Variants of an antibody Fv against rice autophagy-related protein 8D

The target was autophagy-related protein 8D from Oryza sativa subsp. japonica: MKPRPFKEEFTLEERAKESAAMIASYPDRIPVIVEKFSRSNLPEMEKRKYLVPCNMPVGQFIFILRSRLHLSPGTALFVFVNNTLPQTAQLMGSVYESYKDEGDGFLYLCYSSEKTFG

The starting Fv, numbered sequentially along each chain, was: VH: EVQLVQSGAEVKKPGASVKVSCKASGYNIYFVDMHWVRQAPGQGLEWIGGILPGSGVAKYRQKFQGRVTMTADTSTSTVYMELSSLRSEDTAVYYCARGSDPDPLLEGATSFDVWGQGTLVTVSS VL: DVQVTQSPSSLSASVGDRVTITCRSSQSLSNFFLDNPLSWYLHKPGKAPQLLIYEASKRASGVPDRFSGSGSGTDFTLTISSLQPEDFATYYCMQLYYGLFTFGQGTKVEIK

The predicted pose of the binder on its target:
């Protein structure tokens, strides 16, 4: 069963209020939504909403996501923000400041088995 | 196996400060919250605050704000709690506790699964 | 401040009894990220607290089947289906609400 996009499930007002509350409560974490690229054949993520430490490298975040998807070491996983692949050494807090949704305060990431977004 | 080992008992006078240490072994503390909980004689458990060692960011119960400081040294896997301006009401056993949940790295702590042995702090004139 | 009220404050029971302890929060604990962040602890004098139940209903590793948790929103219950001699202790719930943890006042379970 394909879950509804997070932006369709909740209003802008609800999302903005919750992200602000989480940032106030957890100043060293960022609110992140992780959704499957609709054309990818990877499993659906059981949990899509995260409070990620600001100083966690992107590479470590991707490694944890592989574990949650139960992916074998040889299975490709690419994580995108705004159709780009962030560098694995970049910190998640830096990605958040660069790419967060200015309207609701969430960082939206998409995952795929393919290196190209489209 | 995960262990938390705390520093020994302390006897202090009112107005002094105390600093309790909590050394972790068996896991990497960097992205896992550490919390402090106390129990005064005849009282229940009371959450004081917590820290994410990798960021050094701490959050405290408002009652303790201004008197408590939590710090971490990730190179020695040790977390500290310092409580200042001690009063007789601060006499208690102080515990450190590791944050736990299905994935504390990405969701933060929701419960405390491993506890230190406790440190008795006695404040008397 | 979001408060949690635990009841009863104490109870007397015999080995084999079914025991029920409740916690009520002044606010619903669920948010976008967490479902029912309420946990239960067992505490005996001279020992550190022991986690029994997390996320309202999940048993921690090594905890016997006689312990179960239920509830959502504001009302939560710990049940011990058949009380054993080692279960005489003080029990605490702990809630998480937007980064703040709060313990209930405790329930002392005593031998009748």
């Amino acid at each position: 069963m394909k879950p509804r996009p997070f932006k369709e499930e909740f209003t802008l007002e609800e999302r903005a209020k919750e992200s602000a509350a989480m940032i106030a409560s957890y100043p060293d974490r960022i609110p992140v939504i992780v959704e499957k690229f609709s054309r990818s054949n990877l499993p659906e993520m059981e949990k899509r909403k995260y409070l990620v430490p600001c100083n966690m490298p992107v590479g470590q975040f991707i490694f944890i996501l592989r574990s949650r998807l139960h992916l074998s070491p040889g299975t490709a996983l690419f994580v995108f923000v705004n159709n780009t692949l962030p560098q694995t050494a970049q910190l998640m807090g830096s990605v958040y400041e660069s790419y967060k949704d200015e309207g609701d305060g969430f960082l939206y990431l998409c995952y795929s088995s393919e290196k190209t977004f489209g | 196996e995960v262990q938390l080992v705390q520093s020994g008992a302390e006897v202090k006078k009112p107005g002094a400060s105390v600093k309790v240490s909590c050394k972790a072994s068996g896991y990497n503390i960097y992205f896992v919250d550490m919390h402090w909980v106390r129990q005064a004689p005849g009282q229940g458990l009371e959450w004081i605050g917590g820290i994410l060692p990798g960021s050094g960011v701490a959050k405290y119960r408002q009652k303790f704000q201004g008197r408590v400081t939590m710090t971490a040294d990730t190179s020695t896997s040790t977390v500290y709690m310092e409580l200042s301006s001690l009063r007789s009401e601060d006499t208690a056993v102080y515990y450190c506790a590791r944050g736990s949940d299905p994935d504390p790295l990405l969701e933060g702590a929701t419960s405390f699964d491993v506890w230190g042995q406790g440190t008795l702090v006695t404040v008397s004139s | 401040d979001v408060q949690v009220t635990q009841s009863p404050s104490s109870l007397s029971a015999s080995v084999g009894d079914r025991v029920t302890i409740t916690c009520r929060s002044s606010q619903s604990l669920s948010n976008f990220f967490l479902d029912n962040p309420l946990s239960w602890y067992l505490h005996k004098p001279g020992k550190a607290p022991q986690l029994l139940i997390y996320e309202a209903s999940k048993r921690a590793s090594g905890v016997p089947d006689r312990f179960s948790g239920s509830g959502s929103g504001t009302d939560f219950t710990l049940t011990i289906s058949s009380l054993q001699p080692e279960d005489f202790a003080t029990y605490y719930c702990m809630q998480l609400y937007y980064g703040l943890f709060t313990f209930g006042q405790g329930t002392k379970v005593e031998i009748k």

All structures and binding outcomes here were computed predictions, and none was measured in the lab.

Trial 1 put isoleucine in place of L:Phe32 (H: and L: mark the binder's heavy and light chains, and target residues have no prefix). Predicted effect on binding: essentially none. In CDR-L1, isoleucine sat against Phe6, Phe10, Glu14 and Glu18 just as the ring had, keeping the backbone hydrogen bond to Lys49 but losing the one to Glu18. This patch apparently accepted either hydrophobic side chain. The starting design remained the parent, meaning the best design so far.

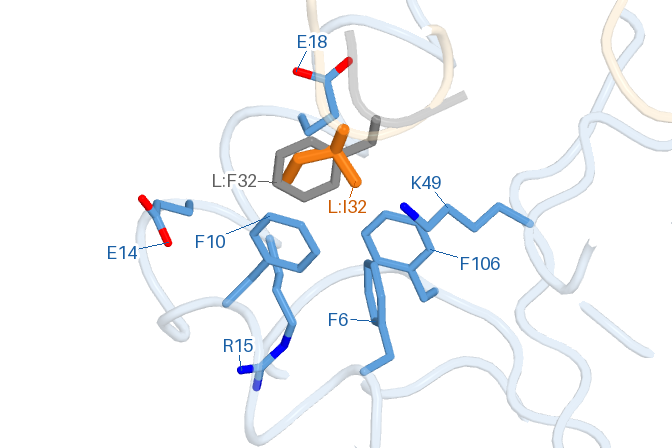
Isoleucine (orange) in place of L:Phe32 (gray), with target residues in blue, including Phe6, Phe10, Glu14, Glu18 and Lys49. Here and below, any dashes link polar atoms that lie close in one sampled model; some don't hold up in repeat predictions, and the text doesn't count them.

Trial 2 put leucine in place of L:Asn31 and asparagine in place of L:Phe32. Honestly, this mutant looked like a big step backward in the prediction. L:Asn31 had only grazed Glu18 and Met22, whereas leucine rested on Phe10 and Glu14. L:Asn32 held the backbone bond to Lys49 but lost all the ring's packing. A small polar amide probably made a poor partner for the target's phenylalanines, though neither change was tested alone.

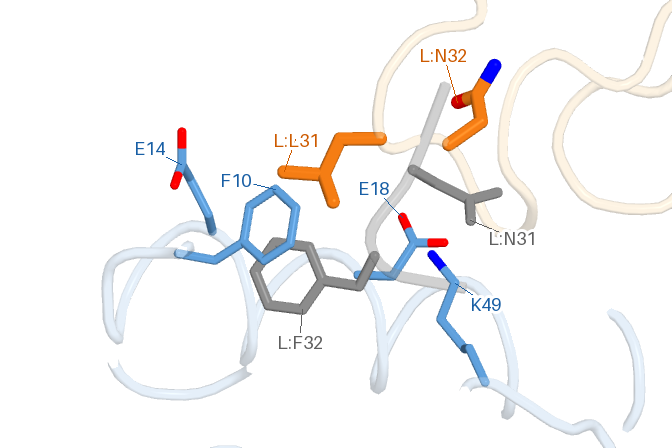
Leucine in place of L:Asn31 and asparagine in place of L:Phe32 near Phe10, Glu14, Glu18 and Lys49, with the old binder overlaid on the new pose.

Trial 3 put proline in place of H:Gly108 and isoleucine in place of L:Phe32. That left the predicted hold tighter than the parent's. In CDR-H3, glycine had hardly reached Arg29, while proline nestled against Tyr26, Arg29 and Leu51. The isoleucine behaved as in trial 1, where it had been neutral, so the gain likely came from proline filling space and perhaps stiffening the loop. Both changes went into the new parent.

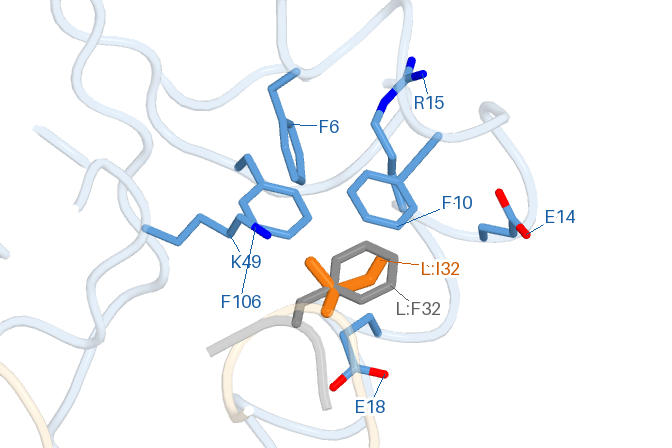
Isoleucine in place of L:Phe32, beside Phe6, Phe10, Glu14, Glu18 and Lys49.

Trial 4 put serine in place of L:Asn31. Predicted effect on binding: unfavorable. Serine turned a glancing contact with Glu18 into a hydrogen bond, but elsewhere the H:Tyr30 bond to Asn55, the H:Lys59 bond to Ser25 and the H:Asp33 salt bridge to Arg29 disappeared. The local contacts did not explain the decline, and the parent was kept.

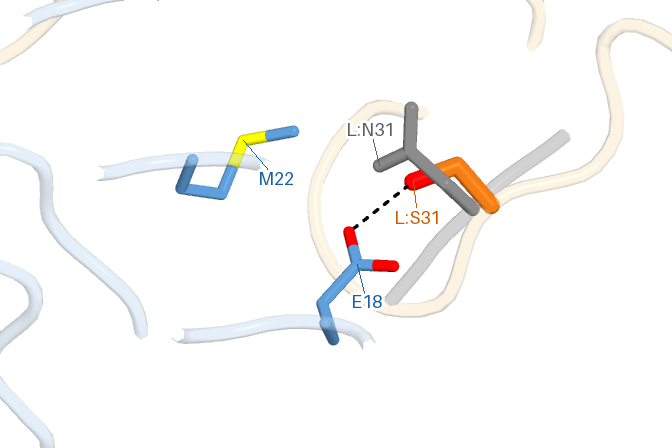
Serine in place of L:Asn31, with Glu18 and Met22.

Trial 5 put phenylalanine in place of both H:Leu52 and L:Ile32. The modelled mutant looked like a wash. In CDR-H2, the larger side chain added Arg29 to leucine's contact with Pro53, while L:Phe32 covered its usual patch and regained the backbone bond to Glu18. Meanwhile H:Phe31 slipped off Asn55 and Gln60, so gains and losses may have cancelled. Neither change was carried forward.

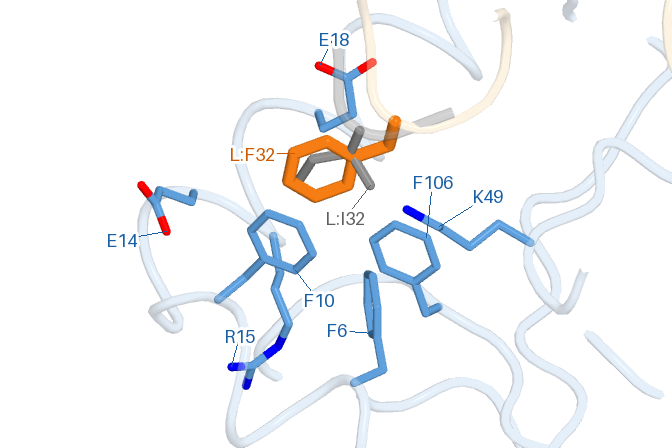
Phenylalanine in place of L:Ile32, beside Phe6, Phe10, Glu14, Glu18 and Lys49.

Trial 6 put valine in place of H:Phe31, leaving the predicted hold looser than the parent's. This CDR-H1 ring had lain across Pro53, Asn55, Met56 and Gln60. Valine found no lasting contact, and H:Leu52 also came away from Pro53. Although hydrophobic, valine was presumably too short to reach that surface.

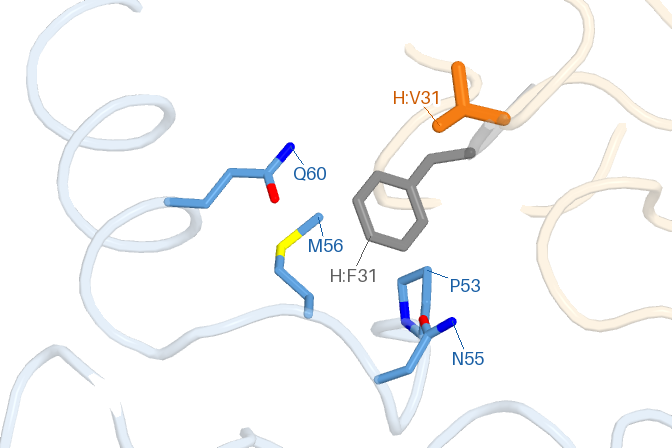
Valine in place of H:Phe31, with Pro53, Asn55, Met56 and Gln60.

Trial 7 put tyrosine in place of H:Pro102 and serine in place of L:Asn31. Computed effect on binding: about nil. Where the CDR-H3 proline had no stable partner, tyrosine hydrogen-bonded to Glu46 and leaned on Lys47. Serine only brushed Glu18, and L:Tyr98 lost its hydrogen bond to that residue. Since serine alone had hurt, the new tyrosine may have compensated, but it was never tried separately. The parent stayed.

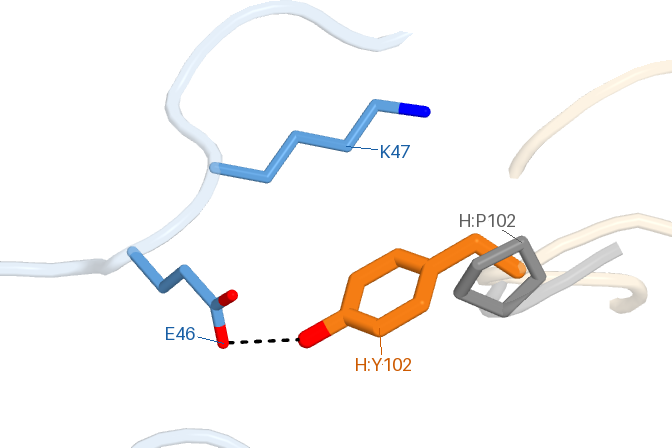
Tyrosine in place of H:Pro102, with Glu46 and Lys47.

Trial 8 put isoleucine in place of H:Phe31. Frankly, the prediction made this look like a large step backward. Of the ring's partners, only Met56 remained. Contacts also shifted in CDR-H3, where H:Asp103 lost its salt bridge to Arg68 and H:Pro104 settled against Ile64, Ser67 and Arg68. Together with the valine result, this suggested that a branched aliphatic side chain could not replace the broad aromatic face.

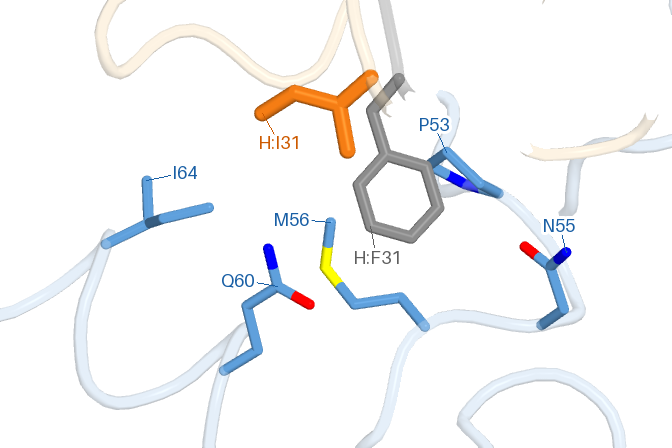
Isoleucine in place of H:Phe31, with Pro53, Asn55, Met56, Gln60 and Ile64.

Trial 9 put serine in place of L:Tyr98, and the modelled grip came out looser than the parent's. This CDR-L3 tyrosine had lain along a target helix at Glu18, Ala21 and Met22, hydrogen-bonding to Glu18 and, through its backbone, to Ser25. Serine merely skimmed Ser25. A hydroxyl seemed of little use without the ring to extend its reach and cover the helix.

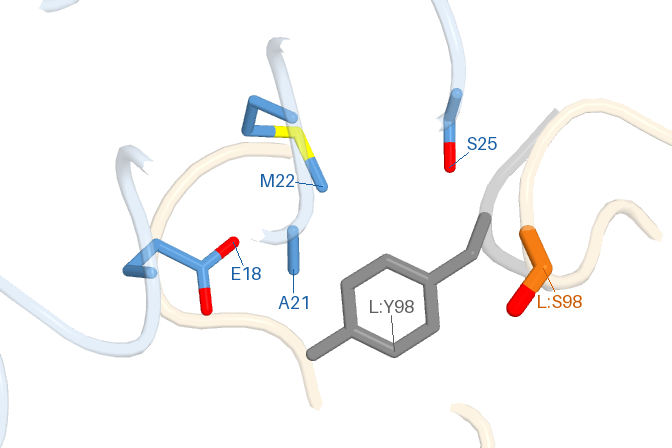
Serine in place of L:Tyr98, with Glu18, Ala21, Met22 and Ser25.

Trial 10 put aspartate in place of H:Pro108 and lysine in place of L:Gly99. Predicted effect on binding: strongly unfavorable. Proline had fitted against Tyr26, Arg29 and Leu51, and the CDR-L3 glycine had made a backbone hydrogen bond to Tyr26. The mutant could not be placed reliably on the target, so its contacts were unknown. Crowding charged groups around Tyr26 was one possible cause, but neither change could be singled out.

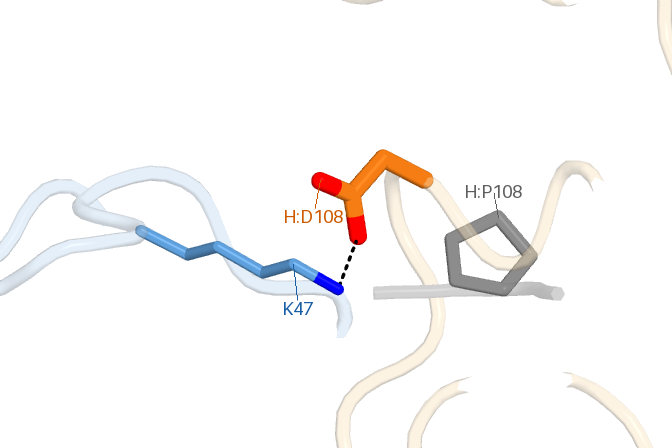
Aspartate in place of H:Pro108, with Lys47 drawn and the old binder overlaid on the new pose.

Trial 11 put valine in place of H:Phe31, isoleucine in place of L:Phe33 and valine in place of L:Leu96. The computed mutant looked like a major step backward. H:Val31 again lost touch with the target. In CDR-L1, L:Ile33 kept most of the ring's partners, including Met22, Leu51 and Phe106, but fell short of Pro31. In CDR-L3, L:Val96 only grazed Tyr26, as leucine had. The heavy-chain change had already hurt alone, and shallower filling of the L:Phe33 pocket may have added to the damage.

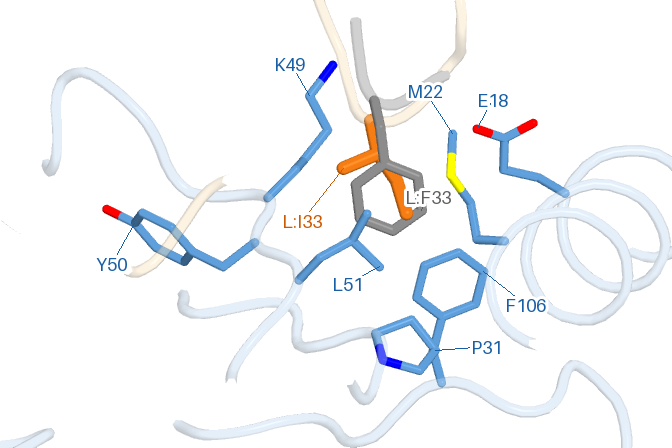
Isoleucine in place of L:Phe33, among Glu18, Met22, Pro31, Lys49, Tyr50, Leu51 and Phe106.

Trial 12 put arginine in place of H:Val57, isoleucine in place of H:Leu106 and tryptophan in place of H:Glu107. These left the predicted hold about as it was. The CDR-H2 arginine rested on Asp28 as valine had, without forming a salt bridge. In CDR-H3, isoleucine preserved leucine's contacts and added Val52. Tryptophan gave up the salt bridge to Lys47 but spread over Lys47, Lys49, Tyr50 and Leu51. The extra packing brought no net benefit, and the parent was retained.

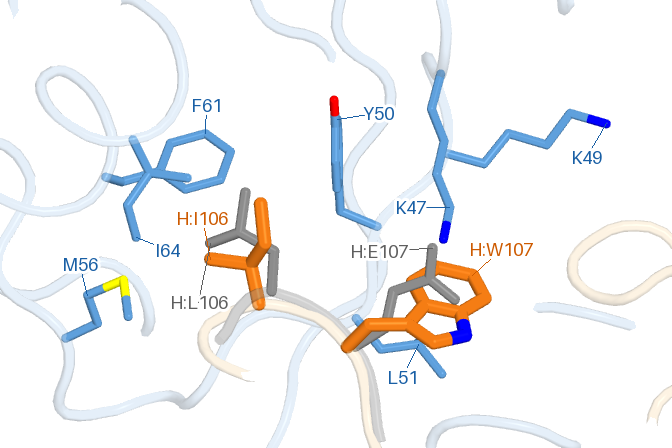
Isoleucine in place of H:Leu106 and tryptophan in place of H:Glu107, with Lys47, Tyr50, Leu51, Met56, Phe61 and Ile64.

Trial 13 put serine in place of H:Leu106. Expected effect on binding: unfavorable. Leucine had occupied a pocket between strand and helix, lined by Tyr50, Met56, Phe61 and Ile64, while pairing its backbone with Leu51. Serine reached only Met56 and Phe61, and its backbone bond moved to Val52. Given that isoleucine had been tolerated in trial 12, the pocket probably needed nonpolar bulk.

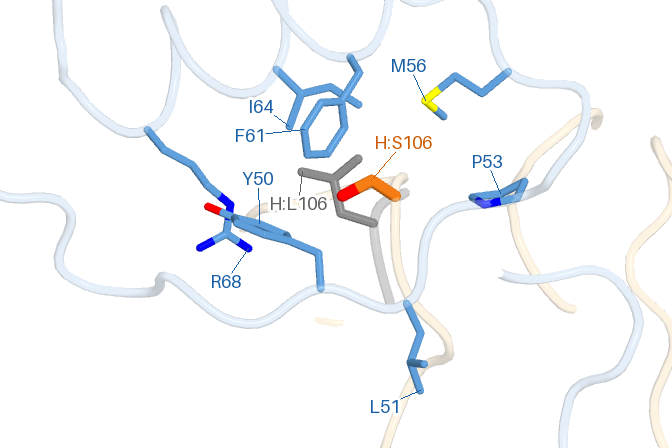
Serine in place of H:Leu106, with Tyr50, Leu51, Met56, Phe61 and Ile64.

Trial 14 put glycine in place of H:Leu105, leaving the predicted hold tighter than the parent's. This CDR-H3 leucine had touched Ile64, whereas glycine made a backbone hydrogen bond to Arg29. Glycine permits backbone angles that other residues resist, so a better-seated loop may have outweighed the lost packing. This variant became the parent.

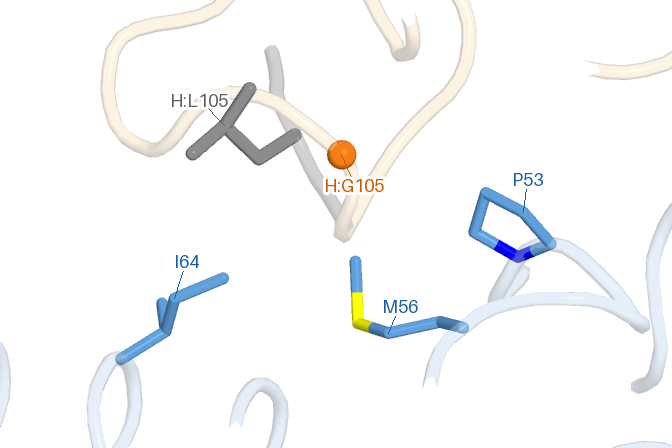
Glycine in place of H:Leu105, with Pro53, Met56 and Ile64.

Trial 15 put serine in place of H:Gly54, glycine in place of H:Pro104 and methionine in place of H:Glu107. Predicted effect on binding: favorable. Serine kept the CDR-H2 backbone bond to Asn55, and H:Gly104, like proline, stayed at the fringe near Ile64. Methionine traded glutamate's salt bridges with Lys47 and Arg68 for packing that extended from Lys47 to Tyr50 and Leu51. H:Asp103 now paired with Lys47 as well as Arg68, perhaps covering for the missing charge. No single change could be credited, and all were kept.

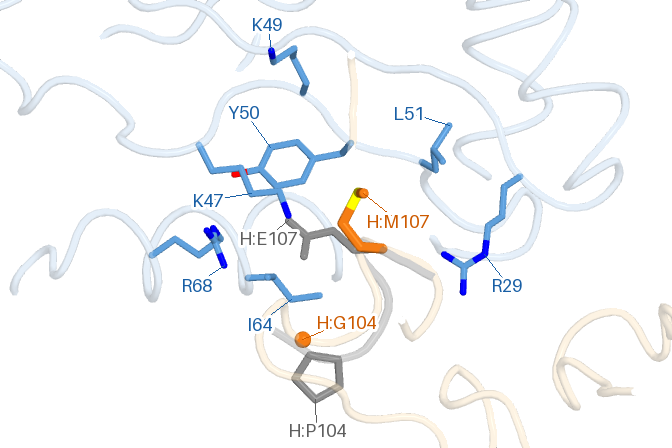
Methionine in place of H:Glu107 and glycine in place of H:Pro104, with Lys47, Tyr50, Leu51, Ile64 and Arg68.

The trial 15 variant was the best overall, with a confidently modelled interface and predicted binding far better than the start's. It carried H:Ser54, H:Gly104, H:Gly105, H:Met107, H:Pro108 and L:Ile32, and its sequence was: VH: EVQLVQSGAEVKKPGASVKVSCKASGYNIYFVDMHWVRQAPGQGLEWIGGILPSSGVAKYRQKFQGRVTMTADTSTSTVYMELSSLRSEDTAVYYCARGSDPDGGLMPATSFDVWGQGTLVTVSS VL: DVQVTQSPSSLSASVGDRVTITCRSSQSLSNIFLDNPLSWYLHKPGKAPQLLIYEASKRASGVPDRFSGSGSGTDFTLTISSLQPEDFATYYCMQLYYGLFTFGQGTKVEIK

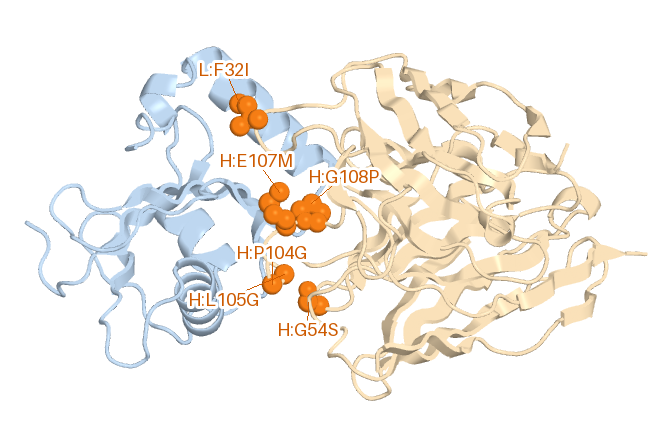
The whole final complex, with the target pale blue, the binder pale orange and side chains that differ from the start as orange spheres.

Overall, the predictions favored hydrophobic anchors flanking the target's Lys49 to Pro53 strand: L:Phe33 toward Met22, Pro31 and Phe106, and H:Leu106, or probably isoleucine, toward Met56, Phe61 and Ile64, with its backbone bonded to Leu51. They also favored the aromatic rings of H:Phe31 over Pro53 and Met56 and of L:Tyr98 along the Glu18 helix. Either L:Phe32 or L:Ile32 served against Phe6 and Phe10, with L:Asn31 best left alone.

Around the CDR-H3 anchor, the models preferred flexible H:Gly105 and compact, nonpolar H:Pro108. H:Met107 did well alongside H:Gly104 and H:Ser54, with acidic H:Asp103 meeting Lys47 and Arg68. The H:Asp33 salt bridge to Arg29 appeared dispensable, since the best design lacked it. The predictions argued against shrinking the aromatics at H:Phe31 and L:Tyr98 or putting small polar residues on the hydrophobic patches, and, less certainly, against adding charges beside Tyr26.